# Designing a minibinder for a tegument protein

The site on this tegument protein poses a mixed chemical problem: acidic and polar side chains lie among aromatic rings and methionines. A binder must cover the oily surfaces without stranding charges away from water. All structures and outcomes here are computed, not measured in a laboratory.

Target sequence: MTEIEKLDAMLTELHVNHDLHRRFPEMDKDFSDKDWGWQVTVNDKNFGGNWDAICGYGSYGFKQGLLEVMGNIRDDNGVEGWLTAEQVVEIARKAGQQT

Starting 93-residue minibinder: GPASPAELQEQLRDLARAFRELVEEESGAPVNVEAKLVEKKGQVRFVIEATVDGETISRSIPADIESPLEAVRILADPGKTPAEKLAELNALQ

This is the structural model for those sequences.
Amino acid sequence: MTEIEKLDAMLTELHVNHDLHRRFPEMDKDFSDKDWGWQVTVNDKNFGGNWDAICGYGSYGFKQGLLEVMGNIRDDNGVEGWLTAEQVVEIARKAGQQT
Amino acid sequence: GPASPAELQEQLRDLARAFRELVEEESGAPVNVEAKLVEKKGQVRFVIEATVDGETISRSIPADIESPLEAVRILADPGKTPAEKLAELNALQ
């Protein structure tokens, strides 16, 4: 399983409102030399609010198969990369406890 | 229907990341990107600012369903020069 697939499975088991999809599906055919990759989007006030995780072209950790997050689970609205699925869930769980 | 607040935030993040990734690719240096929704004269816009080596590039596009996707298509097009990309982004009025 890839890390993004593990994240999807973990969020499903935790009953978190989320979605797994191609990051830019309309561009896959026009710019096929770049793997834009997969995105998990989360909109769940009990689990970090509104945020996402990606693994694809340009994302931090892409070459290692690791995840990058952005959104409400980040205090500074920046990005954090090189994360495992387990690390992403832990960050989001802690963010949900603080809101 | 119109985009929800959550959908607008997702679009804002998608645009900010694509802008950062493409500017980092061309500059070869880390890029700090700030992105926000701005309302002016009843129009909501995505404002994206990238800072690399102390220089700031800013672009503003309408916050509707199609404009963020078109901005990413422009930025990702390998057949366009940086000058062409910037001009086309400015034309997204």

Each trial alters the baseline, the best design so far. Substitutions are always in the binder.

## The charged face of helix 1

Binder R17 pairs with target D52 and E68 and rests on I54 and M70. Binder R20 meets target E68 and Y60. Would R17K/R20K likely compromise the hold?

Result: Yes, the predicted hold weakens, and no reliable pose emerges. Lysine keeps the charge, so arginine's reach or forked hydrogen bonding may matter at one or both positions.

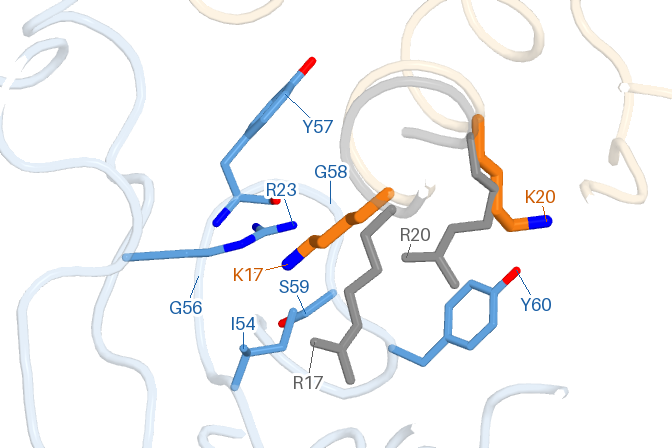
R17K/R20K laid onto the earlier pose near target I54 and Y60, with old side chains gray, new ones orange and target residues blue. In every panel, a dashed line is a polar contact in that particular model; the discussion ignores those that don't recur across predictions.

Binder E10 touches target T41, and binder P78 touches target F31. Binder R13 bonds to target N50 and D52 and lies against W51 and M70. Could E10F/R13V/P78Q give a tighter hold?

Result: No, a looser one is predicted, with placement uncertain. Valine cannot make R13's polar bonds, though the other substitutions may contribute.

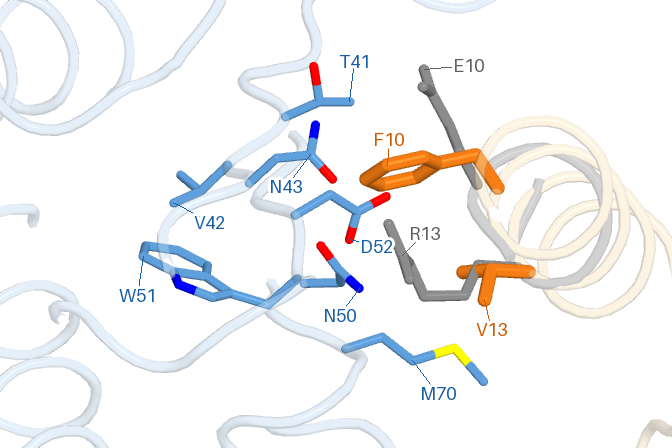
R13V and E10F near target T41, N50 and D52.

Beside R13 and its salt bridge, binder D14 touches target F24 and hydrogen bonds to Q39. Does R13D/D14E compromise binding?

Result: Yes, predicted binding suffers, and the binder finds no clear position. An aspartate facing target D52 plausibly turns attraction into repulsion.

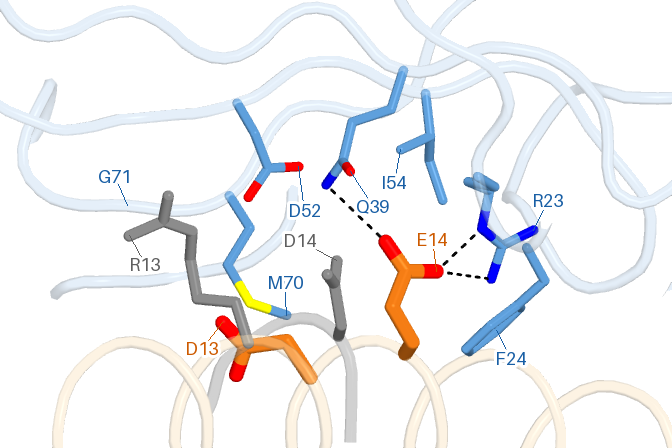
R13D/D14E near target F24, Q39 and D52.

Would R20E/P78I, replacing the partners of target E68, Y60 and F31, likely loosen the hold?

Result: Yes, it likely would. The pose is unresolved, but a glutamate at 20 might be repelled by target E68.

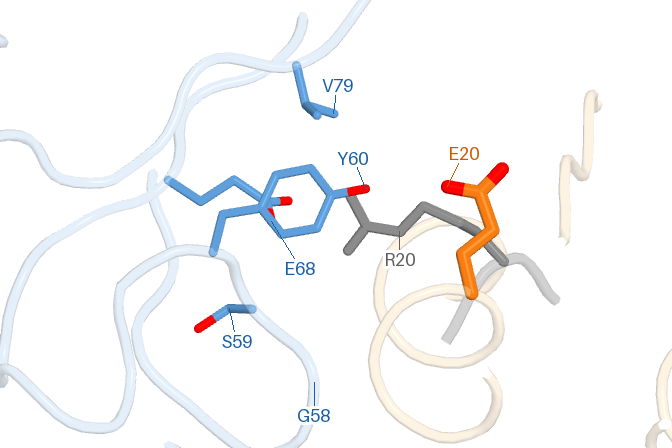
R20E laid onto the earlier pose near target Y60 and E68.

Could R13L/R20M, exchanging partners of target D52 and E68 for oily side chains, tighten the hold?

Result: No, the computed hold is looser, with no dependable pose. Hydrophobic packing apparently cannot replace the salt bridges, and the starting design remains the baseline.

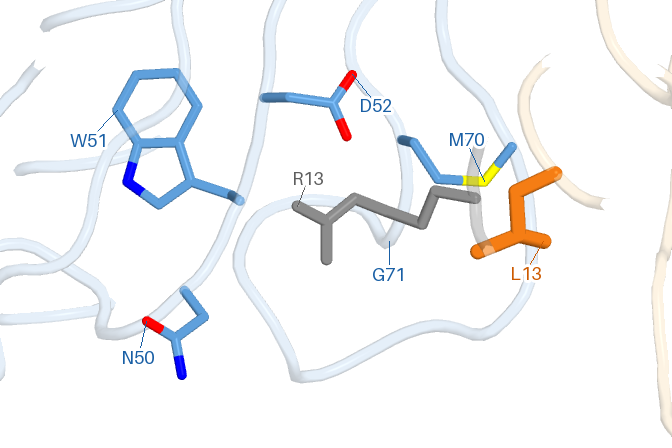
R13L near target W51, D52 and M70.

## Around the target's aromatic loops

Binder E25 grazes target Y57, and binder V72, in helix 2, rests on target F24. Does E25K/V72P compromise binding?

Result: Yes, predicted binding is weaker and the pose uncertain. Proline lacks a backbone NH and may disrupt the helix.

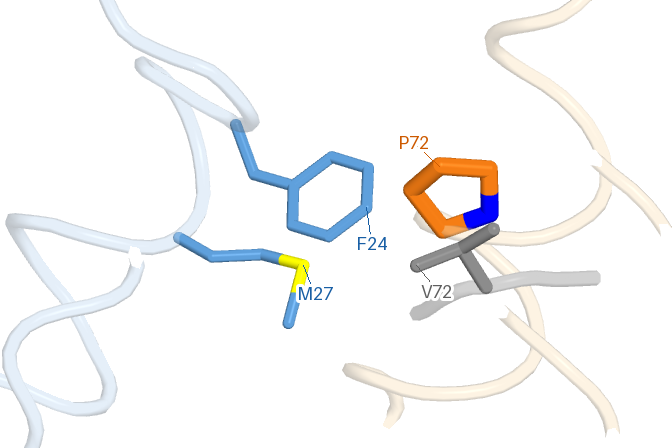
V72P near target F24 and M27.

Binder A6 only brushes target N43 and N50, as binder A18 does target R23. Would A6E/A18L likely compromise the hold?

Result: Unlikely; the hold would probably tighten greatly. Binder E6 meets target N43, and L18 settles against target F24 and W36. Leucine plausibly fills space that alanine leaves empty, although neither substitution is tested alone. Both enter the baseline.

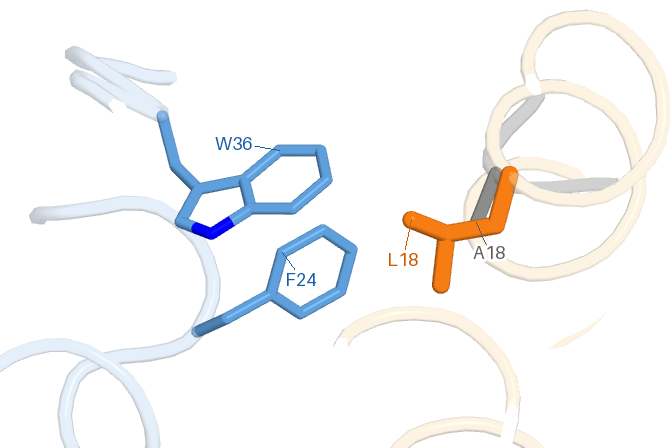
A18L beside target F24 and W36.

Binder D14 now contacts only target F24, while binder A76 touches target M27. Could D14L/A76F give a tighter hold?

Result: No, a far looser one is predicted, without a trustworthy pose. The rigid ring may crowd the target, or position 14 may need a polar group.

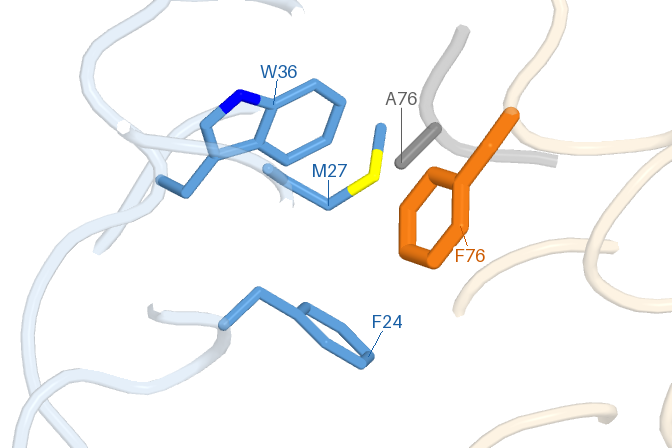
A76F near target F24, M27 and W36.

Binder E21 lies against target Y57 and G58, while binder E34 and K40 have no lasting partners. Does E21K/E34F/K40E compromise binding?

Result: Yes, predicted binding declines. Binder K21 keeps only target Y57, F34 skims target N77, and E40 stays free. Binder A76 shifts from target M27 to F31, and binder D14 sits near target D52, a possible source of repulsion.

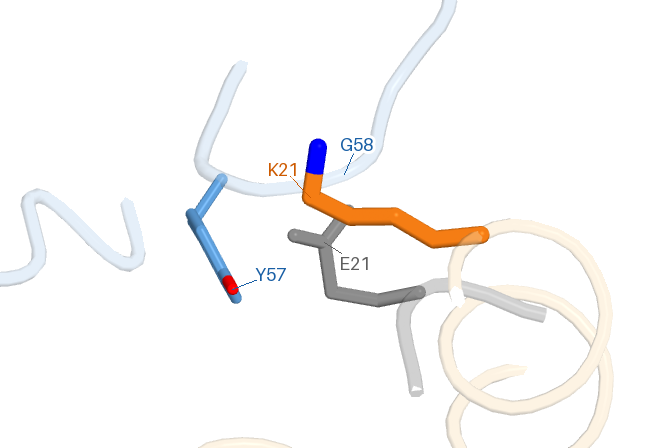
E21K beside target Y57 and G58.

Would D14N/A76M, at the contacts with target F24 and M27, likely weaken the hold?

Result: Unlikely; the predicted hold tightens. Binder N14 keeps target F24 and restores the hydrogen bond to Q39, while M76 spreads across target F24, M27, F31 and W36. Binder E21 also regains a salt bridge to target R23. A neutral amide probably suits the acidic surroundings, and flexible methionine can mould itself to the rings. The pair joins the baseline.

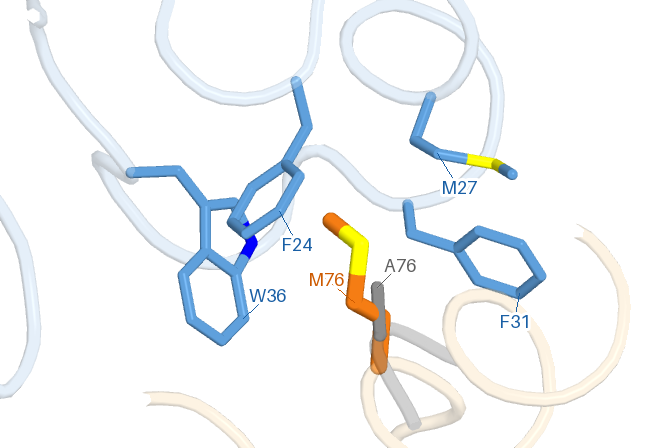
A76M among target F24, M27, F31 and W36.

## Along helix 1 and the nearby loops

Binder E6 touches target N43, R17 bridges target D52 and E68, and E21 meets target R23 and G58. Could E6D/R17I/E21A give a tighter hold?

Result: No, the predicted hold is much looser, and no convincing pose appears. Isoleucine cannot pair with either acid, making R17I the main suspect.

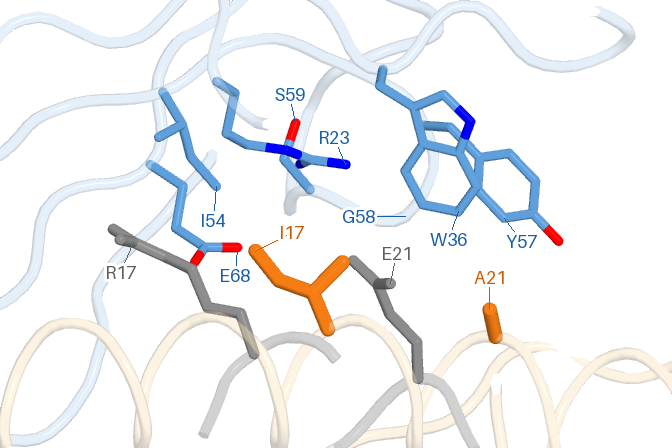
R17I and E21A near target R23, I54 and E68.

Binder Q9 brushes target N50, binder E10 skims target H21, Q39 and T41, and binder E34 has no steady partner. Does Q9E/E10L/E34R compromise binding?

Result: No, predicted binding is about the same. Binder L10 rests on target T41, while E9 and R34 add little. Binder R13 trades packing on target D52 for G71, and the binder loses its bridge to target R23 and D77's contact with target F31. Gains and losses may cancel, and the baseline stands.

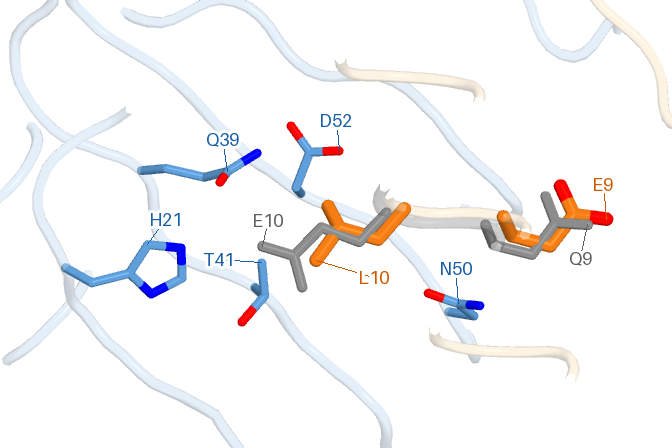
E10L and Q9E near target T41 and N50.

Binder L18 covers target F24 and W36, and the backbone of binder V31 hydrogen bonds to target Y60. Would L18A/V31A likely compromise the hold?

Result: Yes, likely severely. Neither alanine keeps a steady contact. Binder V72 and M76 leave target M27, and R20 loses a bond to target G58, despite new contacts with target D30 and K34. This supports leucine as an anchor, though V31A may share the blame.

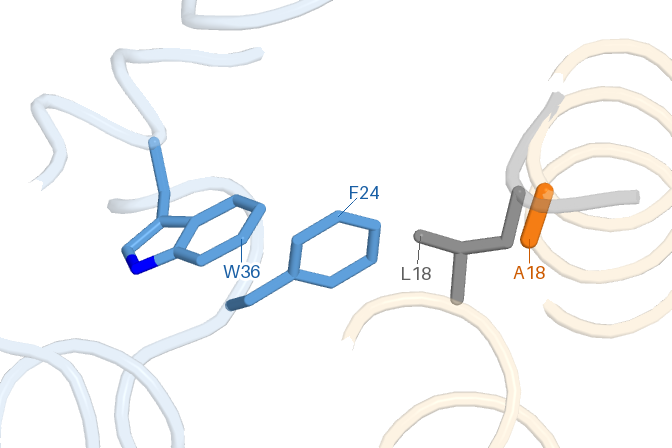
L18A near target F24 and W36.

Binder P78 now touches target F31 and D33. Could L18Y/P78A, which also replaces the leucine on target F24 and W36, tighten the hold?

Result: No, a much looser hold is predicted, and placement is unreliable. Tyrosine may be too bulky or polar here, though losing proline could also matter.

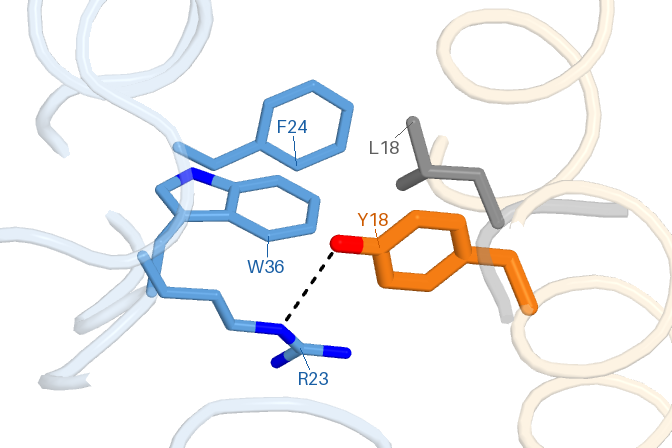
L18Y near target R23, F24 and W36.

## The rim and the first strand

Binder E21 meets target R23 and G58, binder N32 has no steady partner, and binder V72 touches target F24 and M27. Does E21A/N32K/V72K compromise binding?

Result: It doesn't; predicted binding strengthens. Binder K72 keeps target F24 and forms a salt bridge with target E26, while A21 grazes target Y57 and K32 stays free. Binder R73 and D77 lose contact with target M27 and F31, respectively. Lysine may help by laying its carbon chain on the ring while its tip reaches the acid. All three substitutions enter the baseline.

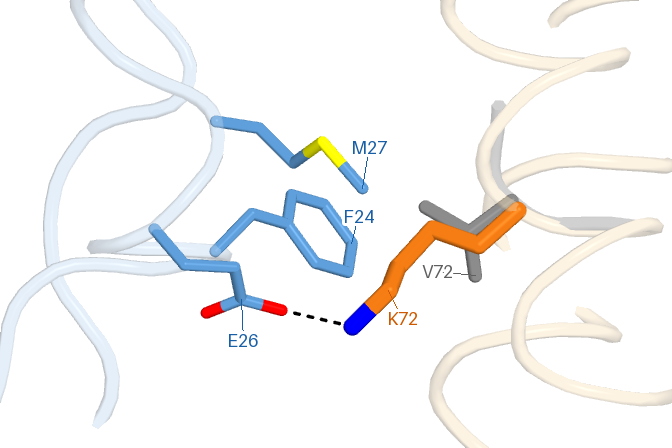
V72K beside target F24, E26 and M27.

Binder A3, E34 and N90 make no lasting contact with the target. Would A3L/E34R/N90R likely compromise the hold?

Result: Unlikely; the hold probably stays the same. None of the new side chains engages the target either, and the baseline is unchanged.

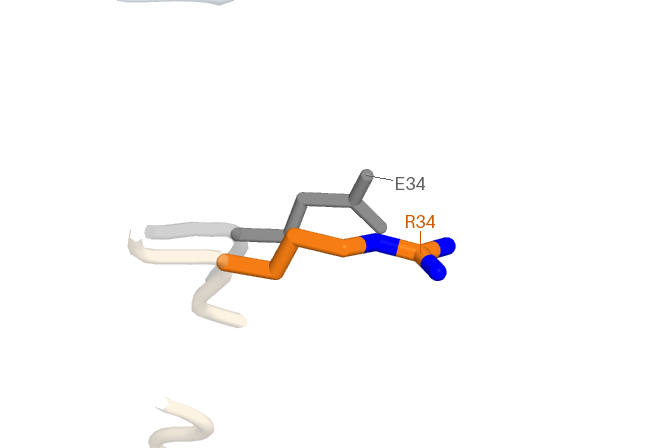
E34R, with no target residue close enough to draw.

Binder E10 still skims target H21, Q39 and T41, while binder L22 and E34 lack steady partners. Could E10L/L22V/E34R give a tighter hold?

Result: Yes, a tighter hold is predicted. Binder L10 rests on target T41, R34 meets target N77, and V22 makes no steady contact. Binder A35 gains a backbone-to-backbone hydrogen bond with target N77, and R13 reaches target G71, although binder E24 loses its bond to target Y60. E10L and E34R appear in earlier neutral trials, so the gain may depend on V22 or the changed background. This becomes the baseline.

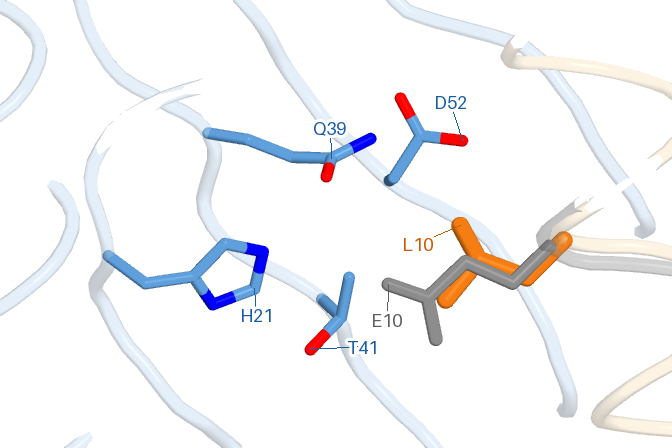
E10L near target H21, Q39 and T41.

Binder E6 touches target N43 and N50, R20 engages target E68, Y60 and the G58 backbone, and A35 bonds to target N77. Does E6Q/R20W/A35H compromise binding?

Result: Yes, predicted binding falls sharply. Binder Q6 keeps only target N43, W20 turns toward target G78 and V79, and H35 meets target M70 instead of N77. Binder V31 loses its bond to target Y60, while R73 regains target M27. The new packing apparently cannot repay the lost polar bonds.

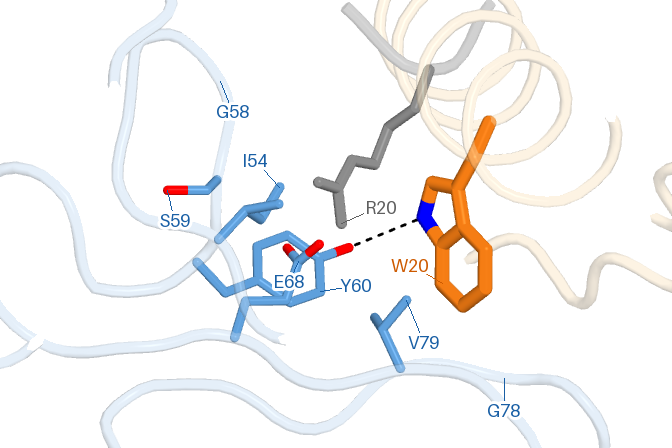
R20W near target Y60, E68, G78 and V79.

## The whole interface

The best design carries A6E/E10L/D14N/A18L/E21A/L22V/N32K/E34R/V72K/A76M. It is predicted to bind far better than the start, with a confidently modelled interface.

Final sequence: GPASPEELQLQLRNLARLFRAVVEEESGAPVKVRAKLVEKKGQVRFVIEATVDGETISRSIPADIESPLEAKRILMDPGKTPAEKLAELNALQ

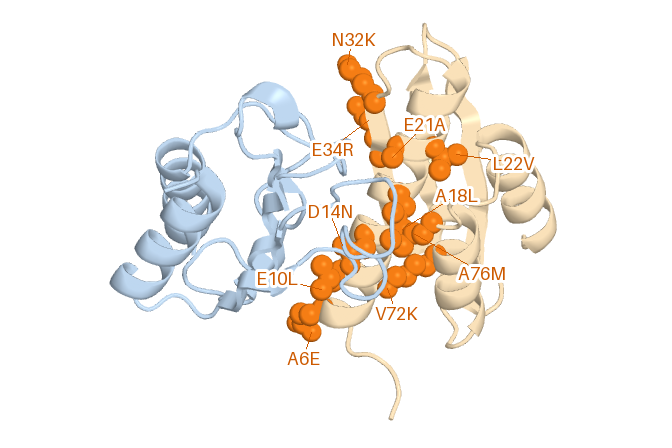
The final complex, with the target pale blue, the binder pale orange and side chains that differ from the start as orange spheres.

The predictions favor arginines at binder positions 13, 17 and 20, facing target D52 and E68. Every variant replacing one fares worse, although always with other substitutions present. Over target F24, M27 and W36, they favor moderately sized hydrophobic side chains, namely L18 and M76, with neutral N14 bonding to target Q39 and K72 reaching target E26.

At the edges, the favored design places E6 by target N43 and N50, L10 on target T41 and R34 on target N77, and keeps backbone bonds from V31 to target Y60 and from A35 to target N77. Because substitutions come in groups, the warnings are tentative: avoid acids facing the target's acids, aromatic rings at 18, 20 or 76, shrinking L18, and proline within helix 2.